A glutamate on a helix of the CRISPR-associated endoribonuclease Cas2 stands out in the site considered here, a charged side chain beside a hydrophobic patch shared between that helix and a β-strand. The binder is a 125-residue nanobody. All structures and outcomes described here are computed, and none has been measured.

Target sequence: MFVIVTYDIVEARSLNRIRRILRKYLTWTQNSVFEGNITEGKLHKCISEIENIIDNSEDSIYVYEIKNPNSIKKKCYGIDKYSDEMFI

Starting nanobody: EVQLVESGGGLVEAGGSLRLSCVASGLTVVLLNMAWFRQVPGQEREFVSHITYAKRNTYYADSVKGRFTISRDNAKNAMYLQMNELKPDDTAVYYCAATNRIMTGARRPSDYDFWGQGTQVTVSS

Predicted starting complex, target first:
């Protein structure tokens, strides 16, 4: 499945830990956005690691599931700072 | 659109059991936190139970601890509430609620973005 993960993490230490987790599973595309193809089992593992560290009073992490990736068109306007090989 | 549909409500005698189900459809998001709330006419929605996505951590209101068990099946996009030792005070409309946020201890209605229409549970004495 294709997923998009967006986040708003207040504390810098938590932010760095969450980014480190997300890089194991997904591609960093914007300052607060990760995305990519992932299996359900790997998504479950990724969320489990995040659930171990998140402070549920102040932080938010949203996970969007895209069942049909062809229904989404992605366009970049301006500089693509984070585009490493996010699909290869 | 995300839709949540509850089922399994009904009339039961005190001391009896019911199992509520909530099935999600139209998913454009992962339902990371799911919960049951209940409401008696003239009162605000009351937290009943909440379950997380990956670790399946469970949380219960004190009034239902030991009698109710929440569970979920992520493959079926379903959540369940096993209600045992039912009391007349458990009479209410039961609502399924969900959000695509990673949270623990989510007990307020404002923590949830998606809601079902509710299922009536009536416990006779």
């Amino acid at each position: 499945m294709f997923v998009i993960v967006t986040y708003d993490i207040v504390e810098a230490r938590s932010l760095n830990r969450i980014r480190r987790i997300l890089r194991k599973y997904l591609t960093w595309t914007q300052n607060s956005v990760f995305e990519g193809n992932i299996t359900e089992g790997k998504l479950h593992k990724c969320i489990s690691e995040i659930e171990n560290i998140i402070d549920n009073s102040e932080d938010s992490i949203y996970v969007y599931e895209i069942k049909n990736p062809n229904s989404i068109k992605k366009k970049c306007y301006g500089i693509d700072k984070y585009s490493d090989e996010m699909f290869i | 659109e995300v839709q949540l549909v509850e089922s399994g409500g009904g009339l039961v005698e005190a001391g009896g059991s019911l199992r509520l189900s909530c099935v999600a459809s139209g998913l454009t998001v992962v339902l990371l936190n799911m919960a049951w709330f209940r409401q008696v006419p003239g009162q605000e929605r009351e937290f009943v139970s909440h379950i997380t996505y990956a670790k399946r951590n469970t949380y219960y209101a004190d009034s239902v601890k030991g009698r109710f068990t929440i569970s979920r099946d992520n493959a079926k996009n379903a959540m369940y509430l096993q209600m045992n030792e039912l009391k007349p005070d458990d009479t209410a409309v039961y609502y399924c609620a969900a959000t695509n946020r990673i949270m623990t201890g989510a007990r307020r209605p404002s923590d949830y973005d998606f809601w079902g229409q509710g299922t009536q549970v009536t416990v006779s004495s």

Numbering is sequential along each chain and follows no antibody scheme. Mutated positions always belong to the binder. At the start, CDR2 lies along the target helix at H44, I47, S48, N52 and the glutamate, E51. CDR1 and CDR3 make backbone hydrogen bonds to the target strand at I61, V63 and E65, while binder L32 and I102 rest on the hydrophobic patch.

The first variant, L32→P in CDR1, gives a predicted gain over the starting design. The leucine packs against target I47 and V63, whereas proline only grazes E51 and V63. Binder N100 and I102 now pack on V63, and a backbone bond from binder T28 to target E65 gives way to one from G26 to target K67. The smaller, stiffer residue may let CDR3 settle closer. P32 is carried forward.

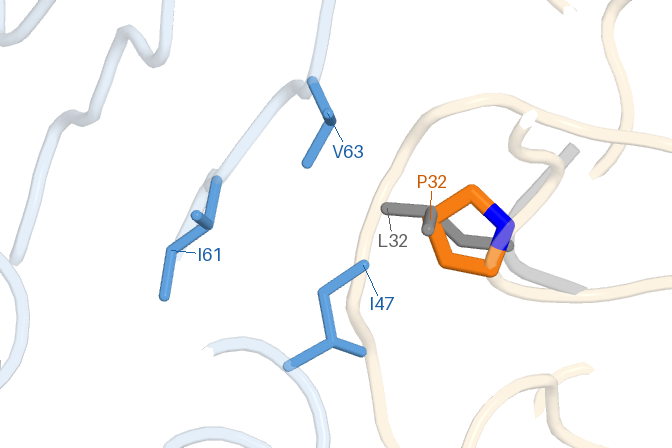
L32→P near target I47, I61 and V63, with the old side chain gray, the new one orange and target residues blue. The close-ups each come from a single predicted structure, whose polar contacts are dashed; the text counts only contacts that most of the models share.

Adding T28→Y in CDR1 and K55→N in CDR2 is predicted to strengthen binding greatly. Threonine hardly reaches the strand, but tyrosine packs against target Y64 and E65. Asparagine keeps the lysine's hydrogen bonds to target E51 and N52 and adds bonds to S48, suggesting that a short amide suits this polar stretch of helix. Binder T52 also gains a bond to E51. Neither mutation can be credited alone, and both join the best design so far.

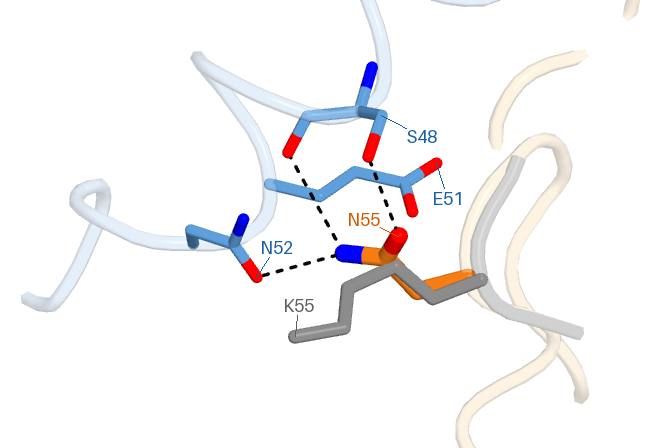
K55→N beside target S48, E51 and N52.

R101→W with T104→L, both in CDR3, brings a large predicted loss. The arginine had hydrogen-bonded to and packed on target Y62, and the threonine lay against the loop at D55, N56 and S57. The variant cannot be placed reliably, perhaps because hydrophobic replacements suit these polar surroundings poorly. Both are dropped.

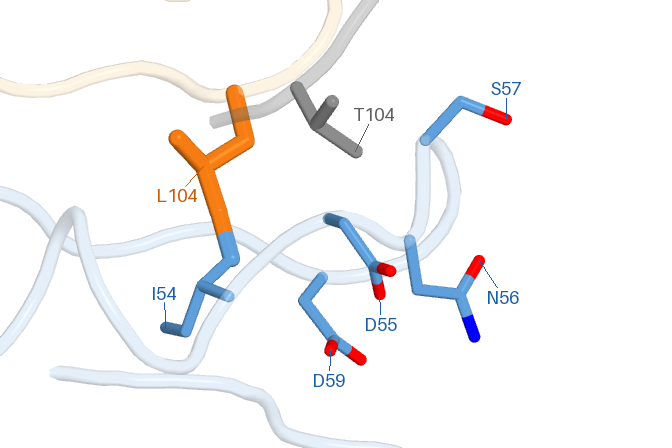
T104→L by the target loop at D55, N56 and S57.

Together, A54→M, N55→S and I102→V are predicted to weaken binding sharply. Methionine stays on the target helix but loses alanine's contact with I47, and serine holds none of the asparagine's bonds. Valine keeps its backbone bond and packing with target I61, yet no longer reaches I47, I50 or V63. The shortened side chains plausibly cost both polar and hydrophobic contact, and the set is discarded.

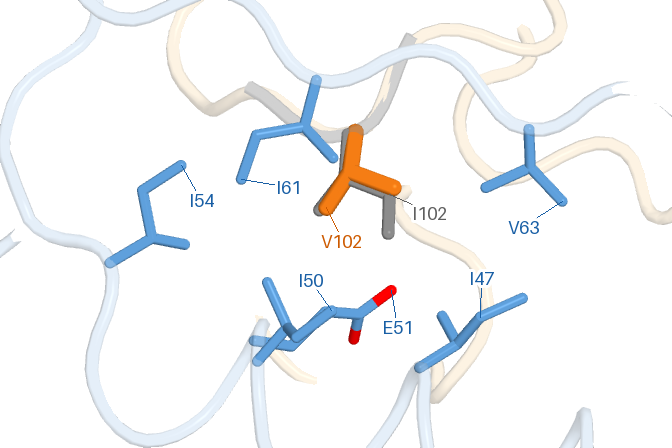
I102→V among target I47, I50, I61 and V63.

A large predicted loss follows T52→Y and Y53→S in CDR2, combined with M103→W in CDR3. Previously, T52 bonded to target E51, Y53 covered H44 and I47, and M103 only brushed the target. No dependable binding arrangement emerges. Crowding at 52 or removal of the ring at 53 could be responsible, and none of the mutations is kept.

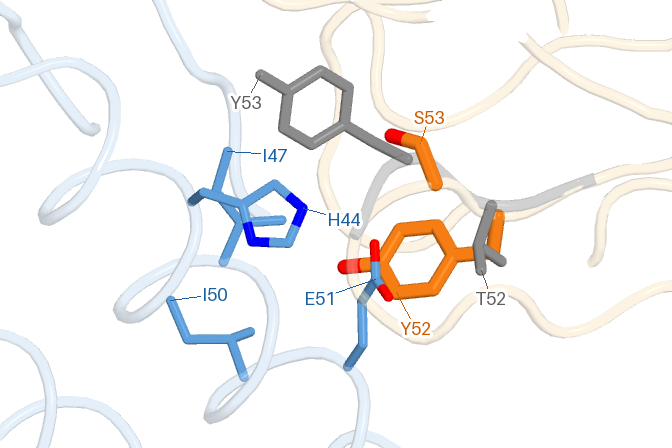
Y53→S and T52→Y near target H44, I47 and E51, with the variant laid onto the earlier design's pose.

On its own, Y28→K is predicted to weaken binding greatly. The tyrosine's packing on target Y64 and E65 shrinks to a glancing contact with E65, and binder T104 loses some loop contacts. Although lysine could in principle pair with the glutamate, a broad ring appears to serve better here than a flexible positive charge. Y28 stays.

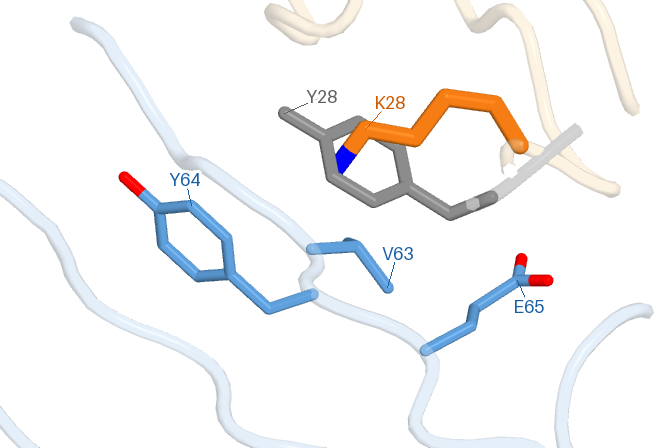
Y28→K beside target V63, Y64 and E65.

The CDR3 combination N100→R, I102→P and D113→T produces a large predicted loss. N100 and I102 had bonded to the target backbone at V63 and I61, while D113 scarcely met Y62. The variant has no trustworthy pose. Proline lacks a backbone NH and distorts strand pairing, which makes it a likely, though unisolated, cause. All are set aside.

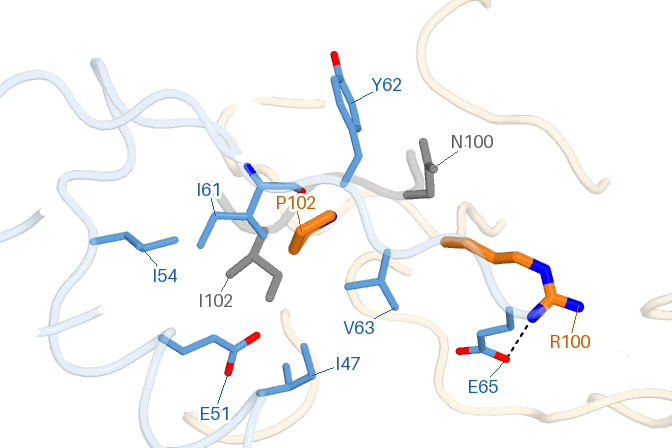
I102→P and N100→R near target I47, I61, Y62 and V63.

With Y28→T, N55→L and M103→I, predicted binding weakens markedly. Threonine gives up the ring's packing on target Y64 and E65. Leucine still lies on S48, E51 and N52 and keeps the backbone bond to E51, but its side chain cannot hydrogen-bond. Position 103 is peripheral with either residue, so the other changes seem the likelier causes. The best design so far is unchanged.

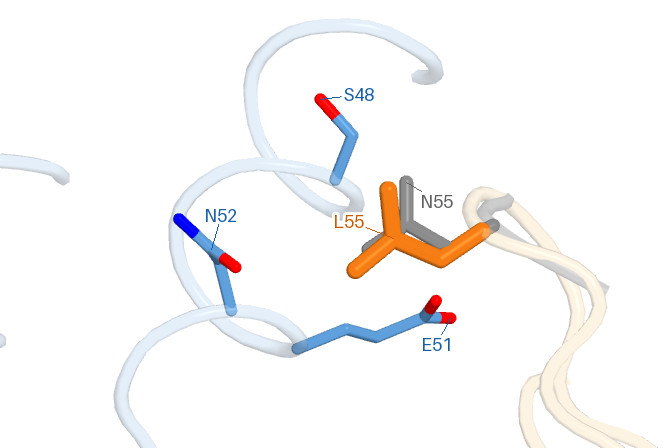
N55→L against target S48, E51 and N52.

Pairing N100→Y with I102→L also leads to a large predicted loss. Tyrosine packs on target Y62 but forfeits the asparagine's bonds to the V63 backbone. Leucine retains I50 and I61 while losing I47 and V63, and binder T104 leaves the target loop. Strand pairing and side-chain shape seem to matter more than added hydrophobic bulk. Neither is retained.

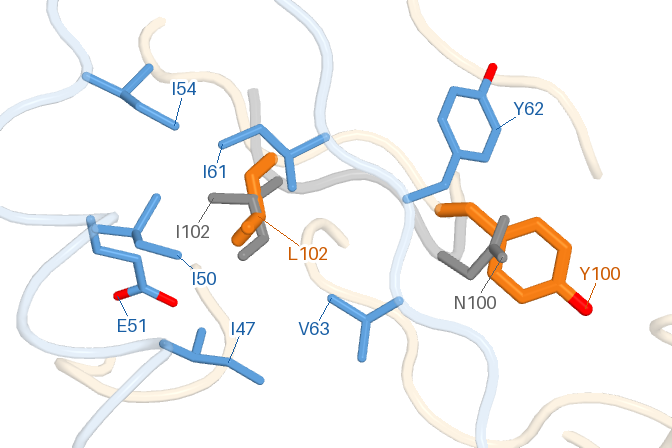
I102→L and N100→Y near target I47, I50, I61, Y62 and V63.

Y53→F plus T104→D is predicted to weaken binding substantially. Phenylalanine preserves the tyrosine's packing on target H44 and I47 and its backbone bond to E51. Aspartate largely withdraws from the target loop, possibly repelled by acidic residues such as D55. A role for the missing tyrosine hydroxyl cannot be excluded, and both mutations are left behind.

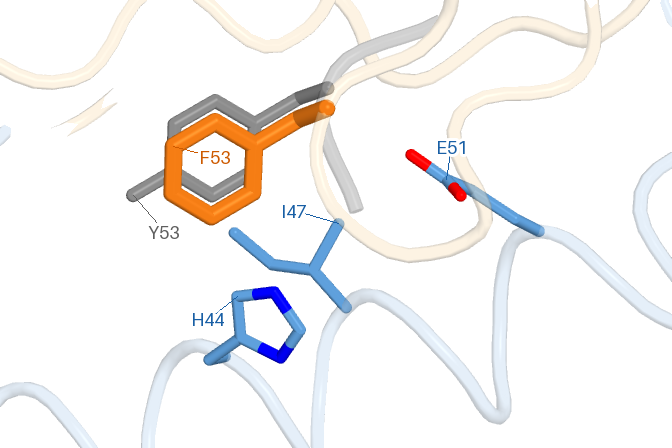
Y53→F against target H44, I47 and E51.

For V30→I in CDR1 with R101→H, the result is a large predicted loss. V30 had made a backbone bond to target E65, and R101 had engaged Y62. With no reliable pose for the variant, crowding at 30 and shorter reach at 101 remain conjectures. The pair is not adopted.

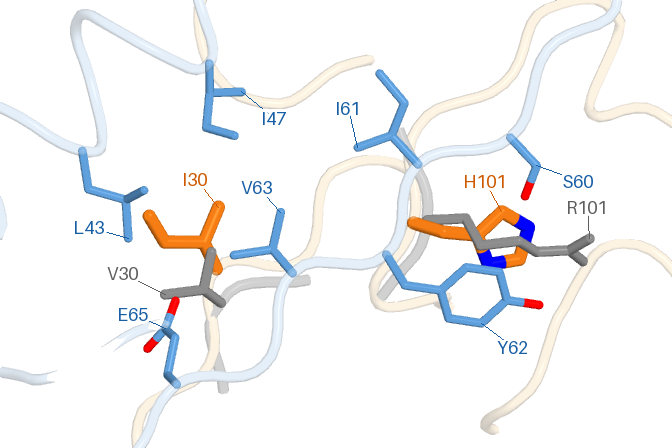
V30→I and R101→H near target L43, Y62, V63 and E65.

The single mutation V30→K is predicted to weaken binding severely. Valine's bond to target E65 uses the backbone, which lysine shares, yet the nanobody no longer finds a credible placement. A long, charged side chain probably fits badly near hydrophobic target L43, I47 and V63. Valine remains.

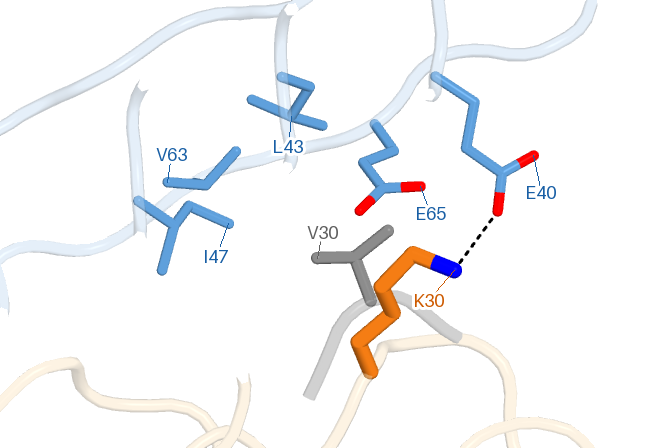
V30→K near target E40, L43, I47, V63 and E65.

R107→Y in CDR3 yields a large predicted loss. The arginine has no stable contact with Cas2, but the variant's pose is uncertain. The contacts do not explain this, although an effect on the loop's own shape is possible. R107 is kept.

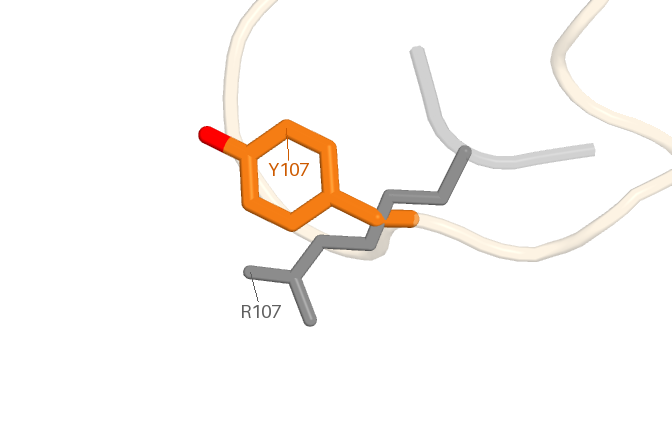
R107→Y, with no target residue close enough to be drawn.

Combining A54→G and I102→H is predicted to weaken binding greatly. Alanine had packed on target H44, I47 and S48, and isoleucine had filled the hydrophobic patch. The variant cannot be positioned with confidence. Glycine removes a methyl group and histidine brings polarity to a nonpolar surface, so either may contribute. Both are abandoned.

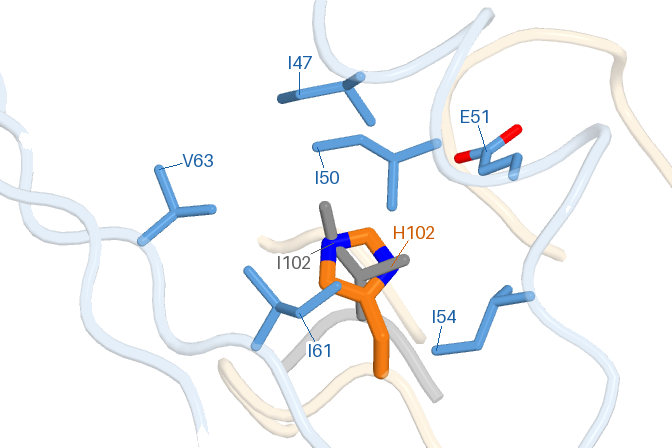
I102→H among target I47, I50, I61 and V63, with the variant laid onto the earlier design's pose.

N33→A in CDR1, with G105→R and D113→S in CDR3, gives a predicted gain. None of the new residues touches Cas2 consistently, and of the old ones only D113 grazed Y62. Elsewhere, binder R101 gains a bond to the target D59 backbone while T104 loses its loop contacts. A shift in CDR3, or a more positive charge facing an acidic site, might explain the gain. All three enter the best design so far.

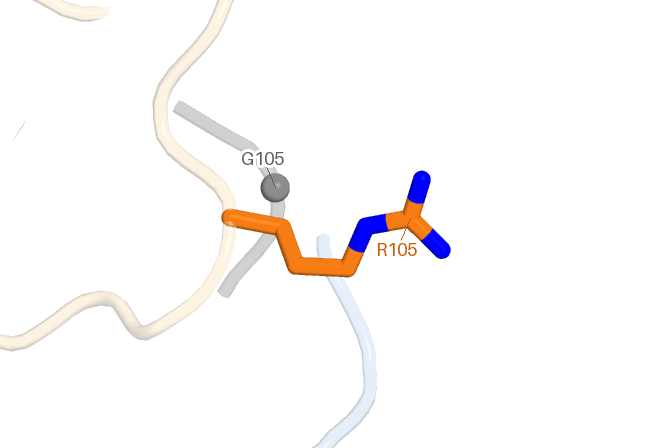
G105→R, with no target residue near enough to be shown.

On this background, V30→S with N100→W causes a large predicted loss. Serine loses valine's packing on target L43 and its bond to E65. Tryptophan, like tyrosine earlier, packs on Y62 in place of bonding to V63. Binder Y28 and V29 also lose their hold, suggesting that CDR1 loosens from the strand. Neither mutation is carried forward.

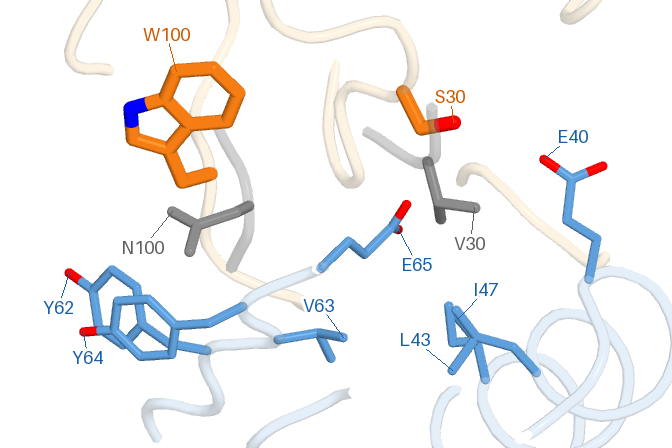
N100→W and V30→S near target L43, Y62, V63 and E65.

Y28→T and N55→L, now without a change at 103, are again predicted to weaken binding strongly. Threonine only skims target Y64 and E65, and CDR1 trades its backbone bonds to E65 for one to V63. Leucine packs on S48 and E51 but lacks the amide's bonds to S48, E51 and N52. The pair thus suffices for a loss, though their shares are unresolved. Y28 and N55 stay.

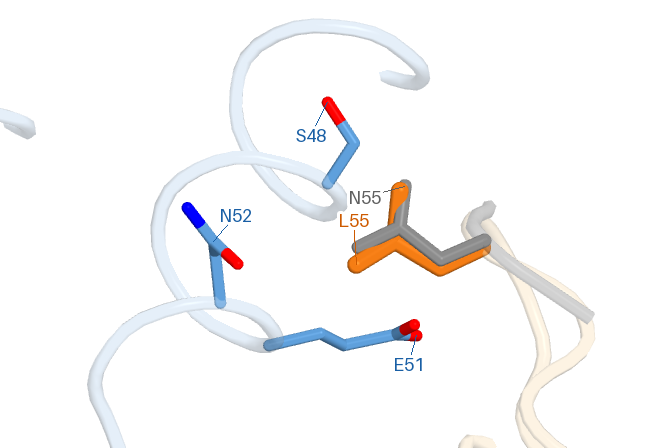
N55→L beside target S48, E51 and N52.

T52→H with I102→T results in a large predicted loss. T52 had bonded to target E51, and I102 had packed on I47, I50, I61 and V63. No convincing pose remains. Histidine may be too bulky at 52, and threonine too small and polar at 102. Neither is taken up.

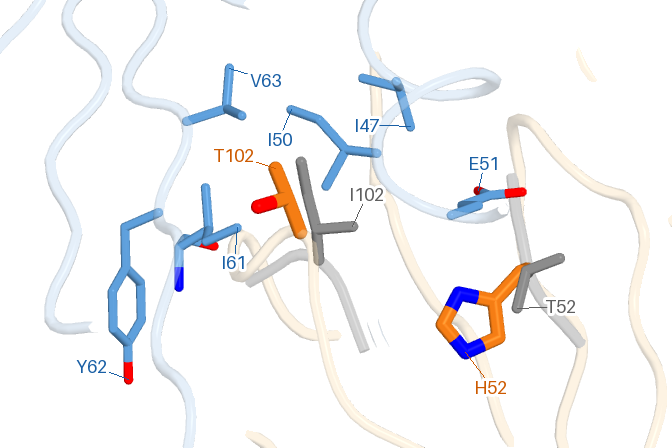
I102→T and T52→H near target I47, I50, E51 and I61, with the variant laid onto the earlier design's pose.

The best design overall carries T28→Y, L32→P, N33→A, K55→N, G105→R and D113→S. It shows a large predicted gain over the start, with moderate confidence in the modelled interface.

Final nanobody: EVQLVESGGGLVEAGGSLRLSCVASGLYVVLPAMAWFRQVPGQEREFVSHITYANRNTYYADSVKGRFTISRDNAKNAMYLQMNELKPDDTAVYYCAATNRIMTRARRPSDYSFWGQGTQVTVSS

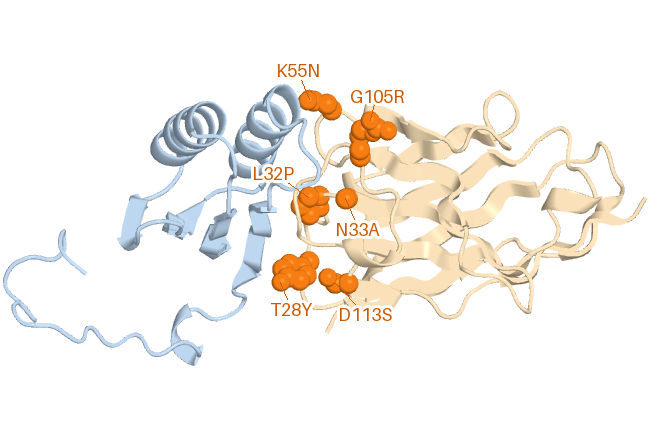
The whole final complex, with the target pale blue, the binder pale orange and side chains that differ from the start as orange spheres.

The predictions favor a binder that holds both helix and strand. On the helix, they favor compact hydrogen-bonding residues, T52 and N55, around target E51, with N55 also reaching S48 and N52, while the Y53 ring and small A54 cover target H44 and I47. Along the strand, they favor an aromatic residue at binder 28 against target Y64 and E65, valine at 30 beside L43, and N100 bonded to the V63 backbone. Binder R101 supplies a long polar side chain across target Y62 toward D59, and I102 fills the patch of I47, I50, I61 and V63 while pairing with the strand. Proline is favored over leucine at 32.

The predictions disfavor lysine at 28 or 30, and tyrosine at 107 despite its distance from Cas2. Variants with bulky residues at 52 or 100, serine or leucine at 55, or replacements for R101 or I102 also fare poorly, though these changes appear only in combination, so their individual costs are inferred.